# Substitutions in a minibinder against a PqqD family protein

The binder covers a surface of β-strands, loops and a short helix on a PqqD family protein from Bacteroidota, where nonpolar side chains lie among polar and charged ones.

Target sequence: MTGLKSVISHSPSVVTRKTGSEYVLVPIANNIADMNSVFTLNETGAFIWEQIDGKRNVEEIITELTKEYDIDITTAAADVMAFIEKMSKYLIIRE

Starting 85-residue minibinder: SPKEEIERLLRELREAMREVRKEEIPPEKGAEKAFGILLRALQLIAQYSSIDPELEEEVFEATLKAVRFLRRKVREARRRRAAQQ

Computed backbone of the complex, before any changes:
Amino acid sequence: MTGLKSVISHSPSVVTRKTGSEYVLVPIANNIADMNSVFTLNETGAFIWEQIDGKRNVEEIITELTKEYDIDITTAAADVMAFIEKMSKYLIIRE
Amino acid sequence: SPKEEIERLLRELREAMREVRKEEIPPEKGAEKAFGILLRALQLIAQYSSIDPELEEEVFEATLKAVRFLRRKVREARRRRAAQQ
């Protein structure tokens, strides 16, 4: 399947940190305009983001989501692929 | 040192936020100033591995608070100006 063997890492253009109950992402590549793009991730999004380590491929990330949330692989794959698409500008994808 | 620089930037941020809160500068000018300060602090965190975990947490909390406050203030200022036309 297209993309399952892709290895994904975080772009250096974003910094992230869990602060309190929120997982905060801050774009840093541009000047002041990127600060207006600060956002947070929900619990599932934060988990997926943390599995992206520049070593795991997409299939391995999907597997980790199934283990953490005890959900079927089809649901996990859909969630991971939607996350990657939404977050694509903050990710480096090696095909 | 990057720790001392971040501590200085946080002090400058608190002053900029105070100036907006007290209406001493327009919210748009305050956002430009505050976000510039925060961007520099976050770039230092990204550049150096592990400066001071509590200080780094403080920067991220300040970023979230500043973004939420200043976005609201800019929106309110725009509404006020639009209503006067």
């Amino acid at each position: 399947m297209t993309g399952l063997k892709s290895v994904i890492s975080h772009s250096p253009s974003v910094v992230t940190r869990k602060t309190g109950s929120e997982y905060v992402l801050v774009p840093i590549a541009n000047n002041i305009a990127d600060m207006n793009s600060v956002f947070t991730l929900n619990e599932t999004g934060a988990f997926i983001w943390e599995q992206i380590d520049g070593k795991r491929n997409v299939e391995e990330i999907i597997t980790e989501l199934t283990k953490e949330y005890d959900i079927d692989i089809t649901t996990a794959a859909a969630d991971v692929m939607a996350f990657i698409e939404k977050m694509s500008k903050y990710l480096i994808i090696r095909e | 040192s990057p720790k001392e620089e971040i501590e200085r930037l946080l002090r400058e941020l608190r002053e900029a936020m105070r100036e907006v809160r007290k209406e001493e500068i327009p919210p748009e000018k305050g956002a430009e100033k505050a976000f510039g300060i925060l961007l520099r602090a976050l770039q230092l965190i990204a550049q150096y591995s592990s400066i001071d975990p509590e200080l780094e947490e403080e920067v991220f909390e300040a970023t979230l608070k500043a973004v939420r406050f200043l976005r609201r203030k800019v929106r309110e200022a725009r509404r006020r100006r639009a209503a006067q036309q």

All structures and binding effects described here are computed predictions, not measurements. Each round is compared with the parent sequence, the best design up to that point. The starting design has no reliable placement on the target, so its contacts are unknown.

## Glu57→Asp and Thr63→Val

The modeled complex suggests that Glu57→Asp and Thr63→Val, both in binder helix 3, leave binding about the same. Shortening an acid and replacing a hydroxyl with a methyl does not settle the binder's placement, and the parent sequence stays.

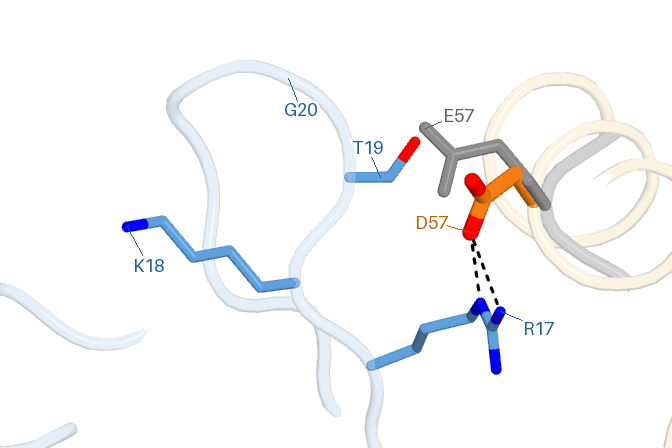
Glu57→Asp near target Arg17, Lys18, Thr19 and Gly20, with the old side chain gray, the new one orange and target residues blue. Each close-up shows one of several predicted models, with close polar atoms joined by dashes; the discussion ignores those that don't recur across predictions.

## Glu32→Trp

Applied to helix 2, Glu32→Trp is predicted to be detrimental to binding. A bulky aromatic replaces an acid, but neither design docks reliably, so contacts cannot explain the loss. The substitution is dropped.

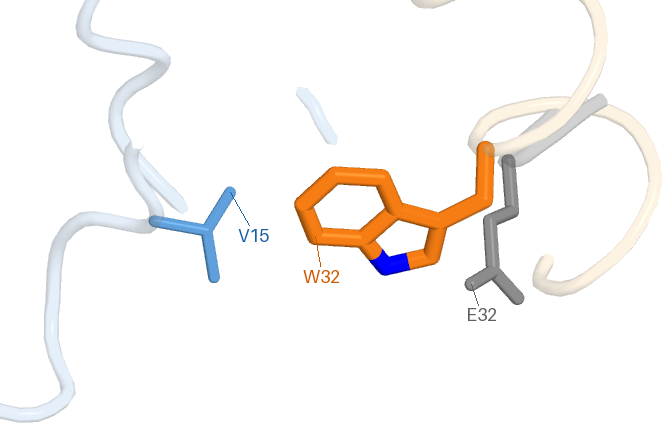
Glu32→Trp near target Val15, with the old binder superimposed on the new pose.

## Ile25→Glu and Ser50→Asp

When Ile25→Glu and Ser50→Asp are modeled, the complex is essentially unaffected. Both add negative charge to binder loops, the placement remains uncertain, and neither is kept.

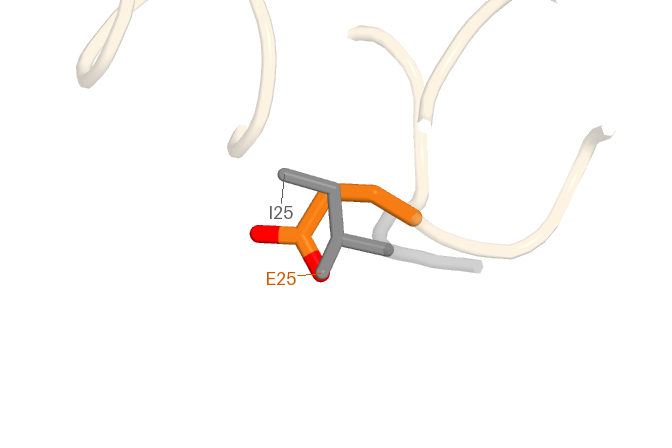
Ile25→Glu, with no target residue close enough to draw.

## Glu32→Leu and Arg68→His

Carrying Glu32→Leu and Arg68→His, the binder is predicted to bind less well than the parent sequence, which stays. Helices 2 and 3 each lose a charge, but no dependable interface shows which change matters.

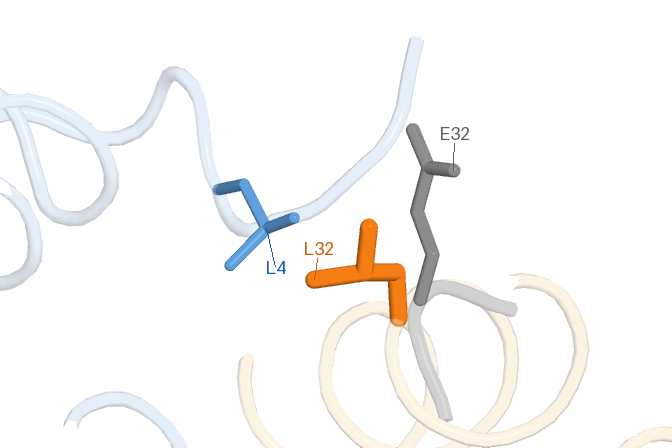
Glu32→Leu near target Leu4, with the old binder superimposed on the new pose.

## Leu39→Phe

The model suggests that Leu39→Phe makes little difference to binding. Whereas the leucine's contacts were undefined, the phenylalanine in helix 2 rests against target loop residues Ile28, Asn31 and Ile32. A defined contact evidently need not bring an advantage, and Leu39 is retained.

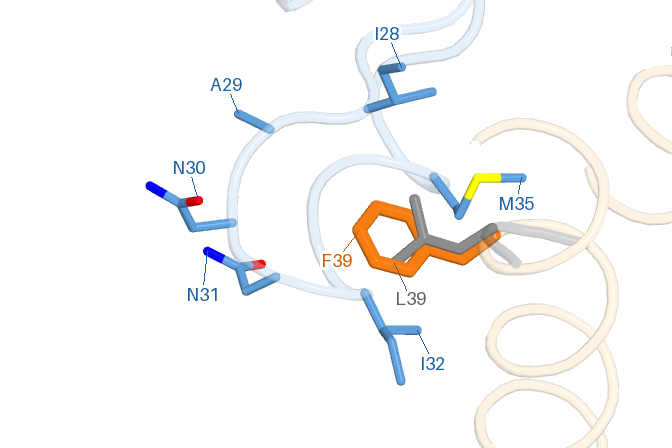
Leu39→Phe beside target Ile28 through Ile32 and Met35.

## Pro53→Ala and Phe60→Asn

Together, Pro53→Ala and Phe60→Asn are predicted to harm binding, and both are discarded. Losing an aromatic from helix 3 may remove useful nonpolar surface, although the placement is unresolved and neither substitution is tested alone.

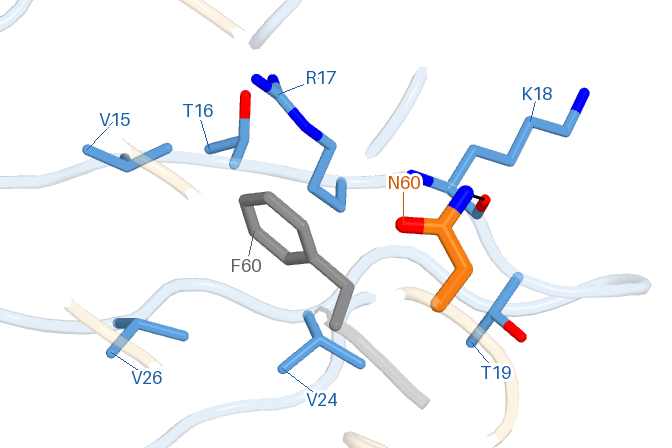
Phe60→Asn near target Val15, Arg17, Val24 and Val26.

## Phe35→Leu and Phe60→Tyr

When Phe35→Leu and Phe60→Tyr are modeled, the complex is destabilized. Helix 2 loses a ring and the ring on helix 3 gains a hydroxyl, with no trustworthy contacts to explain the effect. Both phenylalanines stay.

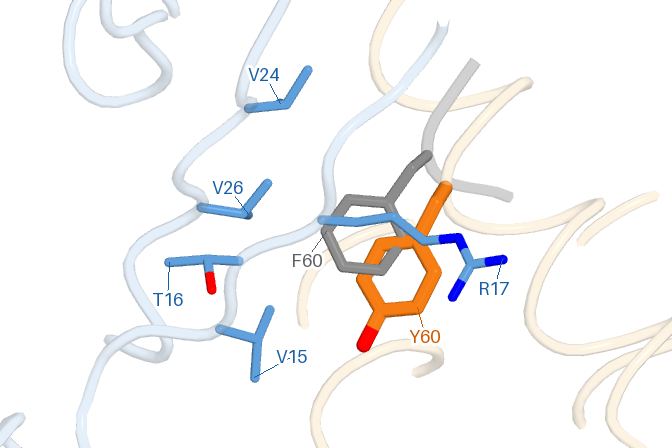
Phe60→Tyr near target Val15, Thr16, Arg17, Val24 and Val26.

## Glu32→Phe and Pro53→Asp

With Glu32→Phe and Pro53→Asp, the binder is impaired in predicted binding. Helix 2 loses an acid and helix 3 gains one, but the interface remains undefined. The pair is set aside.

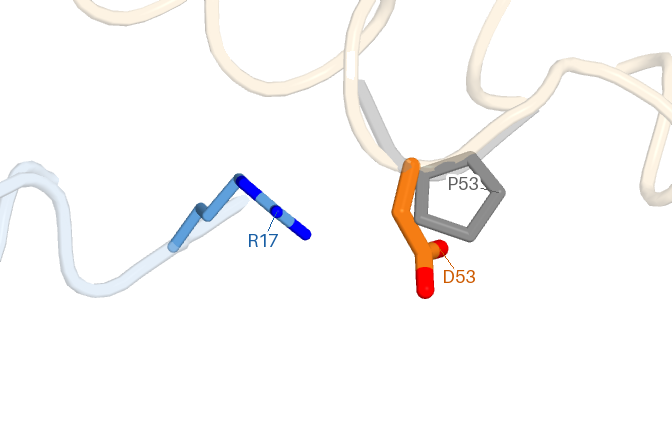
Pro53→Asp near target Arg17.

## Glu32→Leu and Pro53→Asp

Modeling suggests that Glu32→Leu with Pro53→Asp loosens binding, so the parent sequence stays. Contacts again offer no explanation. Every variant with a hydrophobic residue at binder position 32 has fared worse, which may reflect a preference for glutamate, although only tryptophan is tested alone.

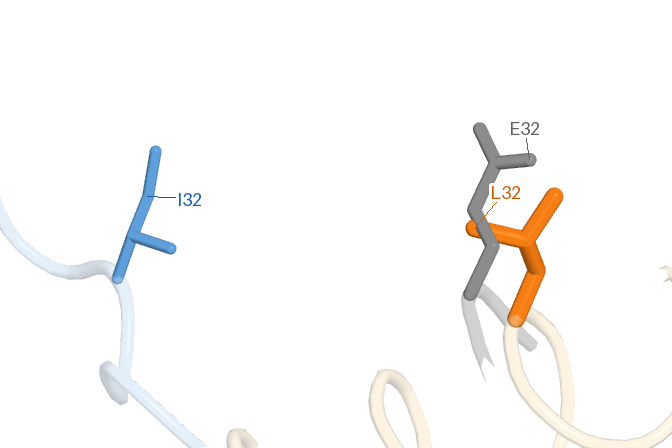
Glu32→Leu near target Ile32.

## Gln43→Arg and Ala66→Ser

Applied together, Gln43→Arg and Ala66→Ser are predicted to benefit binding. The previously unplaced binder now adopts a defined position. Arg43 in helix 2 lies against target Ile28 and hydrogen-bonds to the backbone of target Ile28, Ala29 and Asn30, while Ser66 in helix 3 makes no persistent contact.

Arginine's long reach and hydrogen-bond donors suit a loop's exposed carbonyls. This plausibly explains the gain, though an indirect contribution from Ser66 is not excluded. Both substitutions enter the parent sequence.

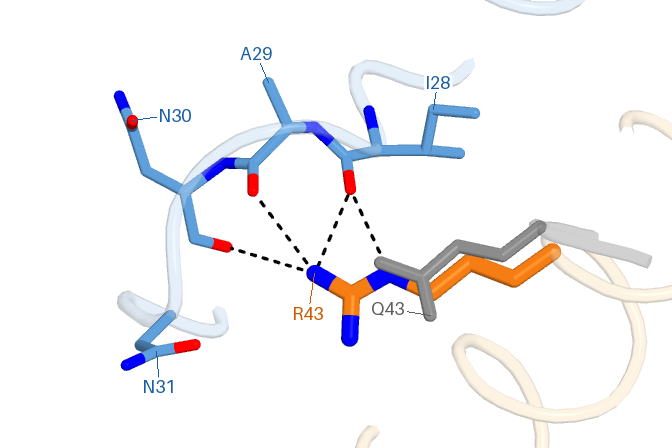
Gln43→Arg beside target Ile28, Ala29, Asn30 and Asn31.

## Phe35→Leu and Arg71→Phe

When Phe35→Leu and Arg71→Phe are modeled, the complex is strongly destabilized. In the parent sequence, Phe35 nestles against target Ala33, Asp34, Met35 and Val38. Arg71 in helix 3 hydrogen-bonds to the backbone of target Met35 and Val38 and leans on target Met35 and Asn36.

The variant loses its reliable placement and is discarded. Leucine may underfill the ring's space, and a phenylalanine side chain cannot supply arginine's hydrogen bonds, so either change could be responsible.

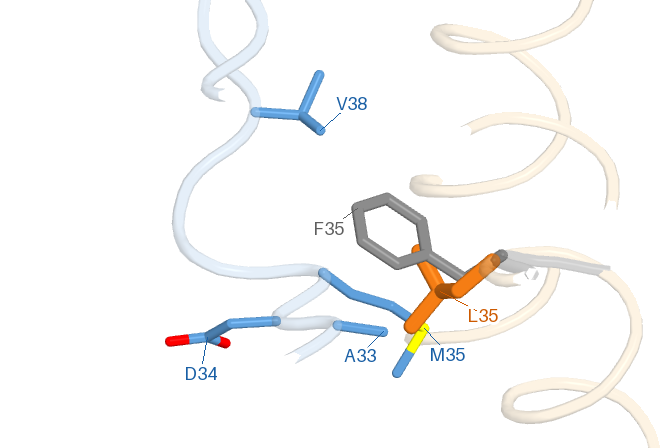
Phe35→Leu near target Ala33, Asp34, Met35 and Val38, with the variant superimposed on the parent's pose.

## Arg43→Lys and Leu64→Ile

Carrying Arg43→Lys and Leu64→Ile, the binder is expected to bind more weakly. In the parent sequence, Arg43 holds the target loop backbone and Leu64 in helix 3 touches target Glu22, whereas the variant has no settled position. Lysine keeps the charge but may not span the same carbonyls, and β-branched isoleucine may suit the helix less well. Neither is kept.

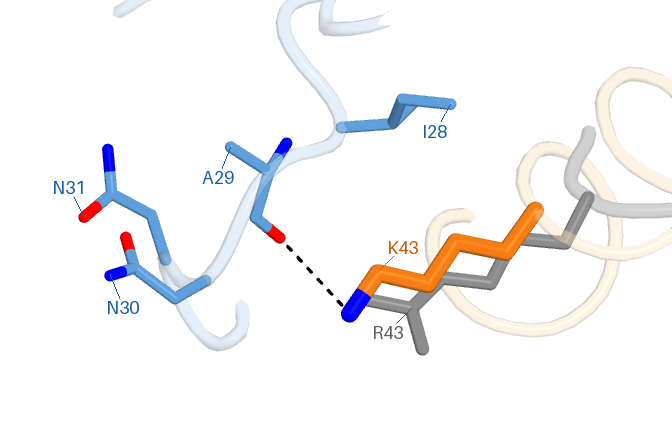
Arg43→Lys beside target Ile28, Ala29, Asn30 and Asn31.

## Glu56→Trp and Glu57→Tyr

The model suggests that Glu56→Trp and Glu57→Tyr greatly loosen binding. In the parent's helix 3, Glu56 forms a salt bridge with target Arg17, and Glu57 grazes target Thr19 and Gly20. The aromatics remove negative charge near that arginine and may crowd the strand. The variant no longer docks reliably and is dropped.

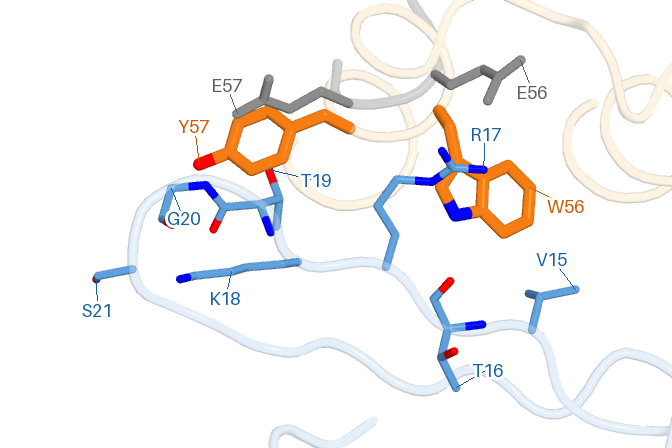
Glu56→Trp and Glu57→Tyr near target Val15 through Ser21, with the variant superimposed on the parent's pose.

## Glu56→Ile and Glu57→Asp

In combination, Glu56→Ile and Glu57→Asp are predicted to be highly beneficial for binding. The salt bridge to target Arg17 passes from Glu56 to Asp57, whose predecessor only brushed the target, and Ile56 now packs against the same arginine.

Arginine has both a charged tip and a nonpolar stem, so combining an acid with a hydrophobic neighbor probably suits it. Glu57→Asp brought no gain alongside Thr63→Val in the starting design, suggesting that any benefit from it depends on context. Both substitutions are carried forward.

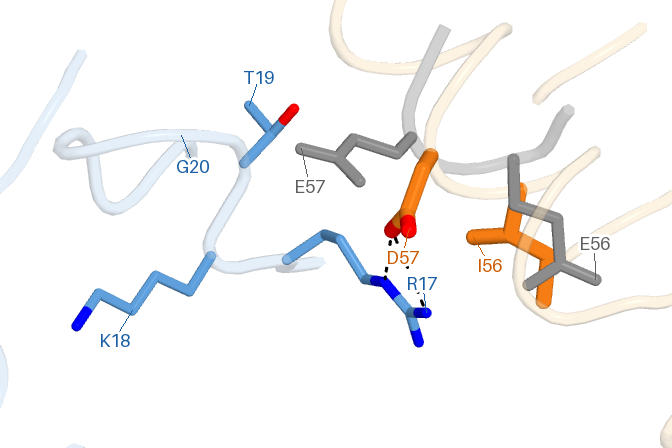
Glu56→Ile and Glu57→Asp beside target Arg17, Lys18, Thr19 and Gly20.

## Pro53→Asp

When Pro53→Asp is modeled alone, the complex is stabilized, and the variant becomes the parent sequence. Asp53 keeps proline's backbone hydrogen bond to target Arg17 and adds a salt bridge to it, a likely source of the gain. Elsewhere, binder Ala31 gains contact with target Met35, and binder Phe35 with target Ala33 and Asp34.

The earlier losses involving Asp53 may reflect the accompanying Glu32 substitutions or the lack of an established interface.

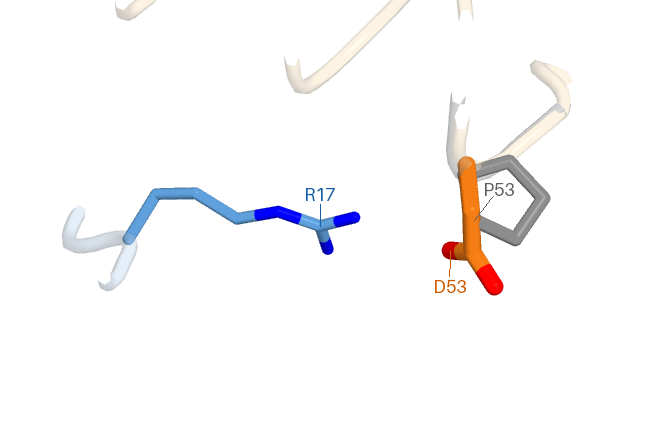
Pro53→Asp beside target Arg17.

## Asp53→Asn and Glu61→Arg

With Asp53→Asn and Glu61→Arg, the binder is greatly impaired in predicted binding. Asn53 still hydrogen-bonds to target Arg17 and rests against it, but the salt bridge is gone. In helix 3, Arg61 only skims target Thr19, against which Glu61 packed. The contacts just gained by binder Ala31 and Phe35 disappear, while binder Glu32 and Phe35 meet target Ile32 and binder Leu38 meets target Met35.

Both substitutions make helix 3 less negative, probably reducing its attraction to target Arg17, though their effects cannot be separated. Neither is kept.

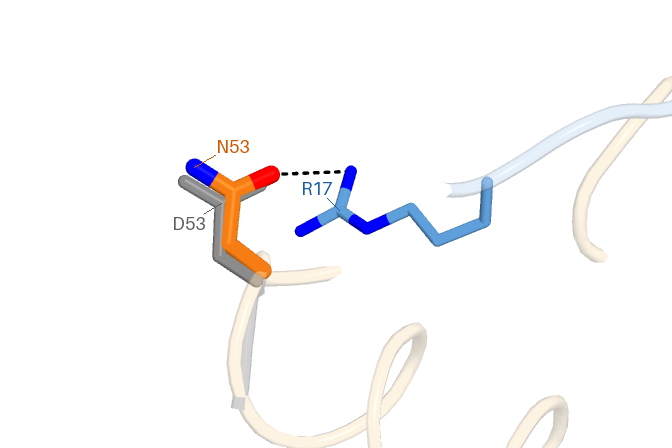
Asp53→Asn beside target Arg17.

## The resulting design

The best design carries Gln43→Arg, Pro53→Asp, Glu56→Ile, Glu57→Asp and Ala66→Ser. It has a confidently modeled interface and is predicted to bind far better than the starting design.

Final sequence: SPKEEIERLLRELREAMREVRKEEIPPEKGAEKAFGILLRALRLIAQYSSIDDELIDEVFEATLKSVRFLRRKVREARRRRAAQQ

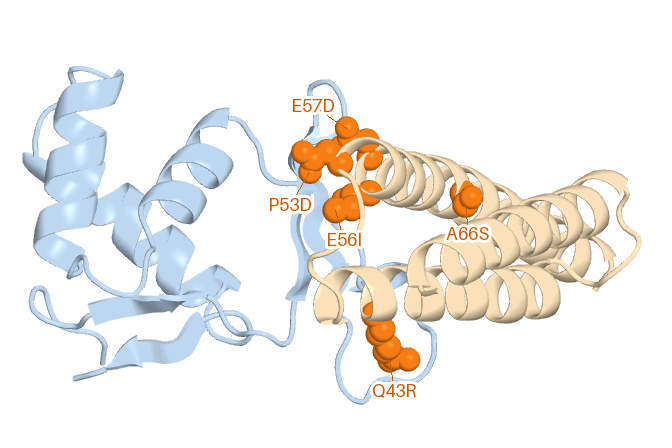
The whole final complex, with the target pale blue, the binder pale orange and side chains that differ from the start as orange spheres.

## What the target wants from a binder

The predictions favor acidic and aliphatic side chains around target Arg17, with binder Asp53 and Asp57 forming salt bridges and Ile56 packing alongside. They also favor arginines facing exposed backbone: Arg43 at target Ile28, and Arg71 at target Met35, Asn36 and Val38. Binder Arg68 pairs with target Glu22, and binder Glu61 rests on target Thr19.

Nonpolar side chains carry most of the remaining modeled interface. Binder Leu42, Phe60 and Leu64 cover the target strands around Val15, Val24 and Val26, and binder Leu39 meets target Ile28 and Ala33. Binder Ala31, Phe35, Val67, Leu70 and Val74 surround target Met35.

The predictions disfavor hydrophobic replacements for binder Glu32, paired aromatics at positions 56 and 57, and loss of the acids at 53 and 61. They also argue against replacing binder Phe35, Phe60, Arg43 or Arg71, although that evidence comes from paired substitutions and does not establish the cost of each alone.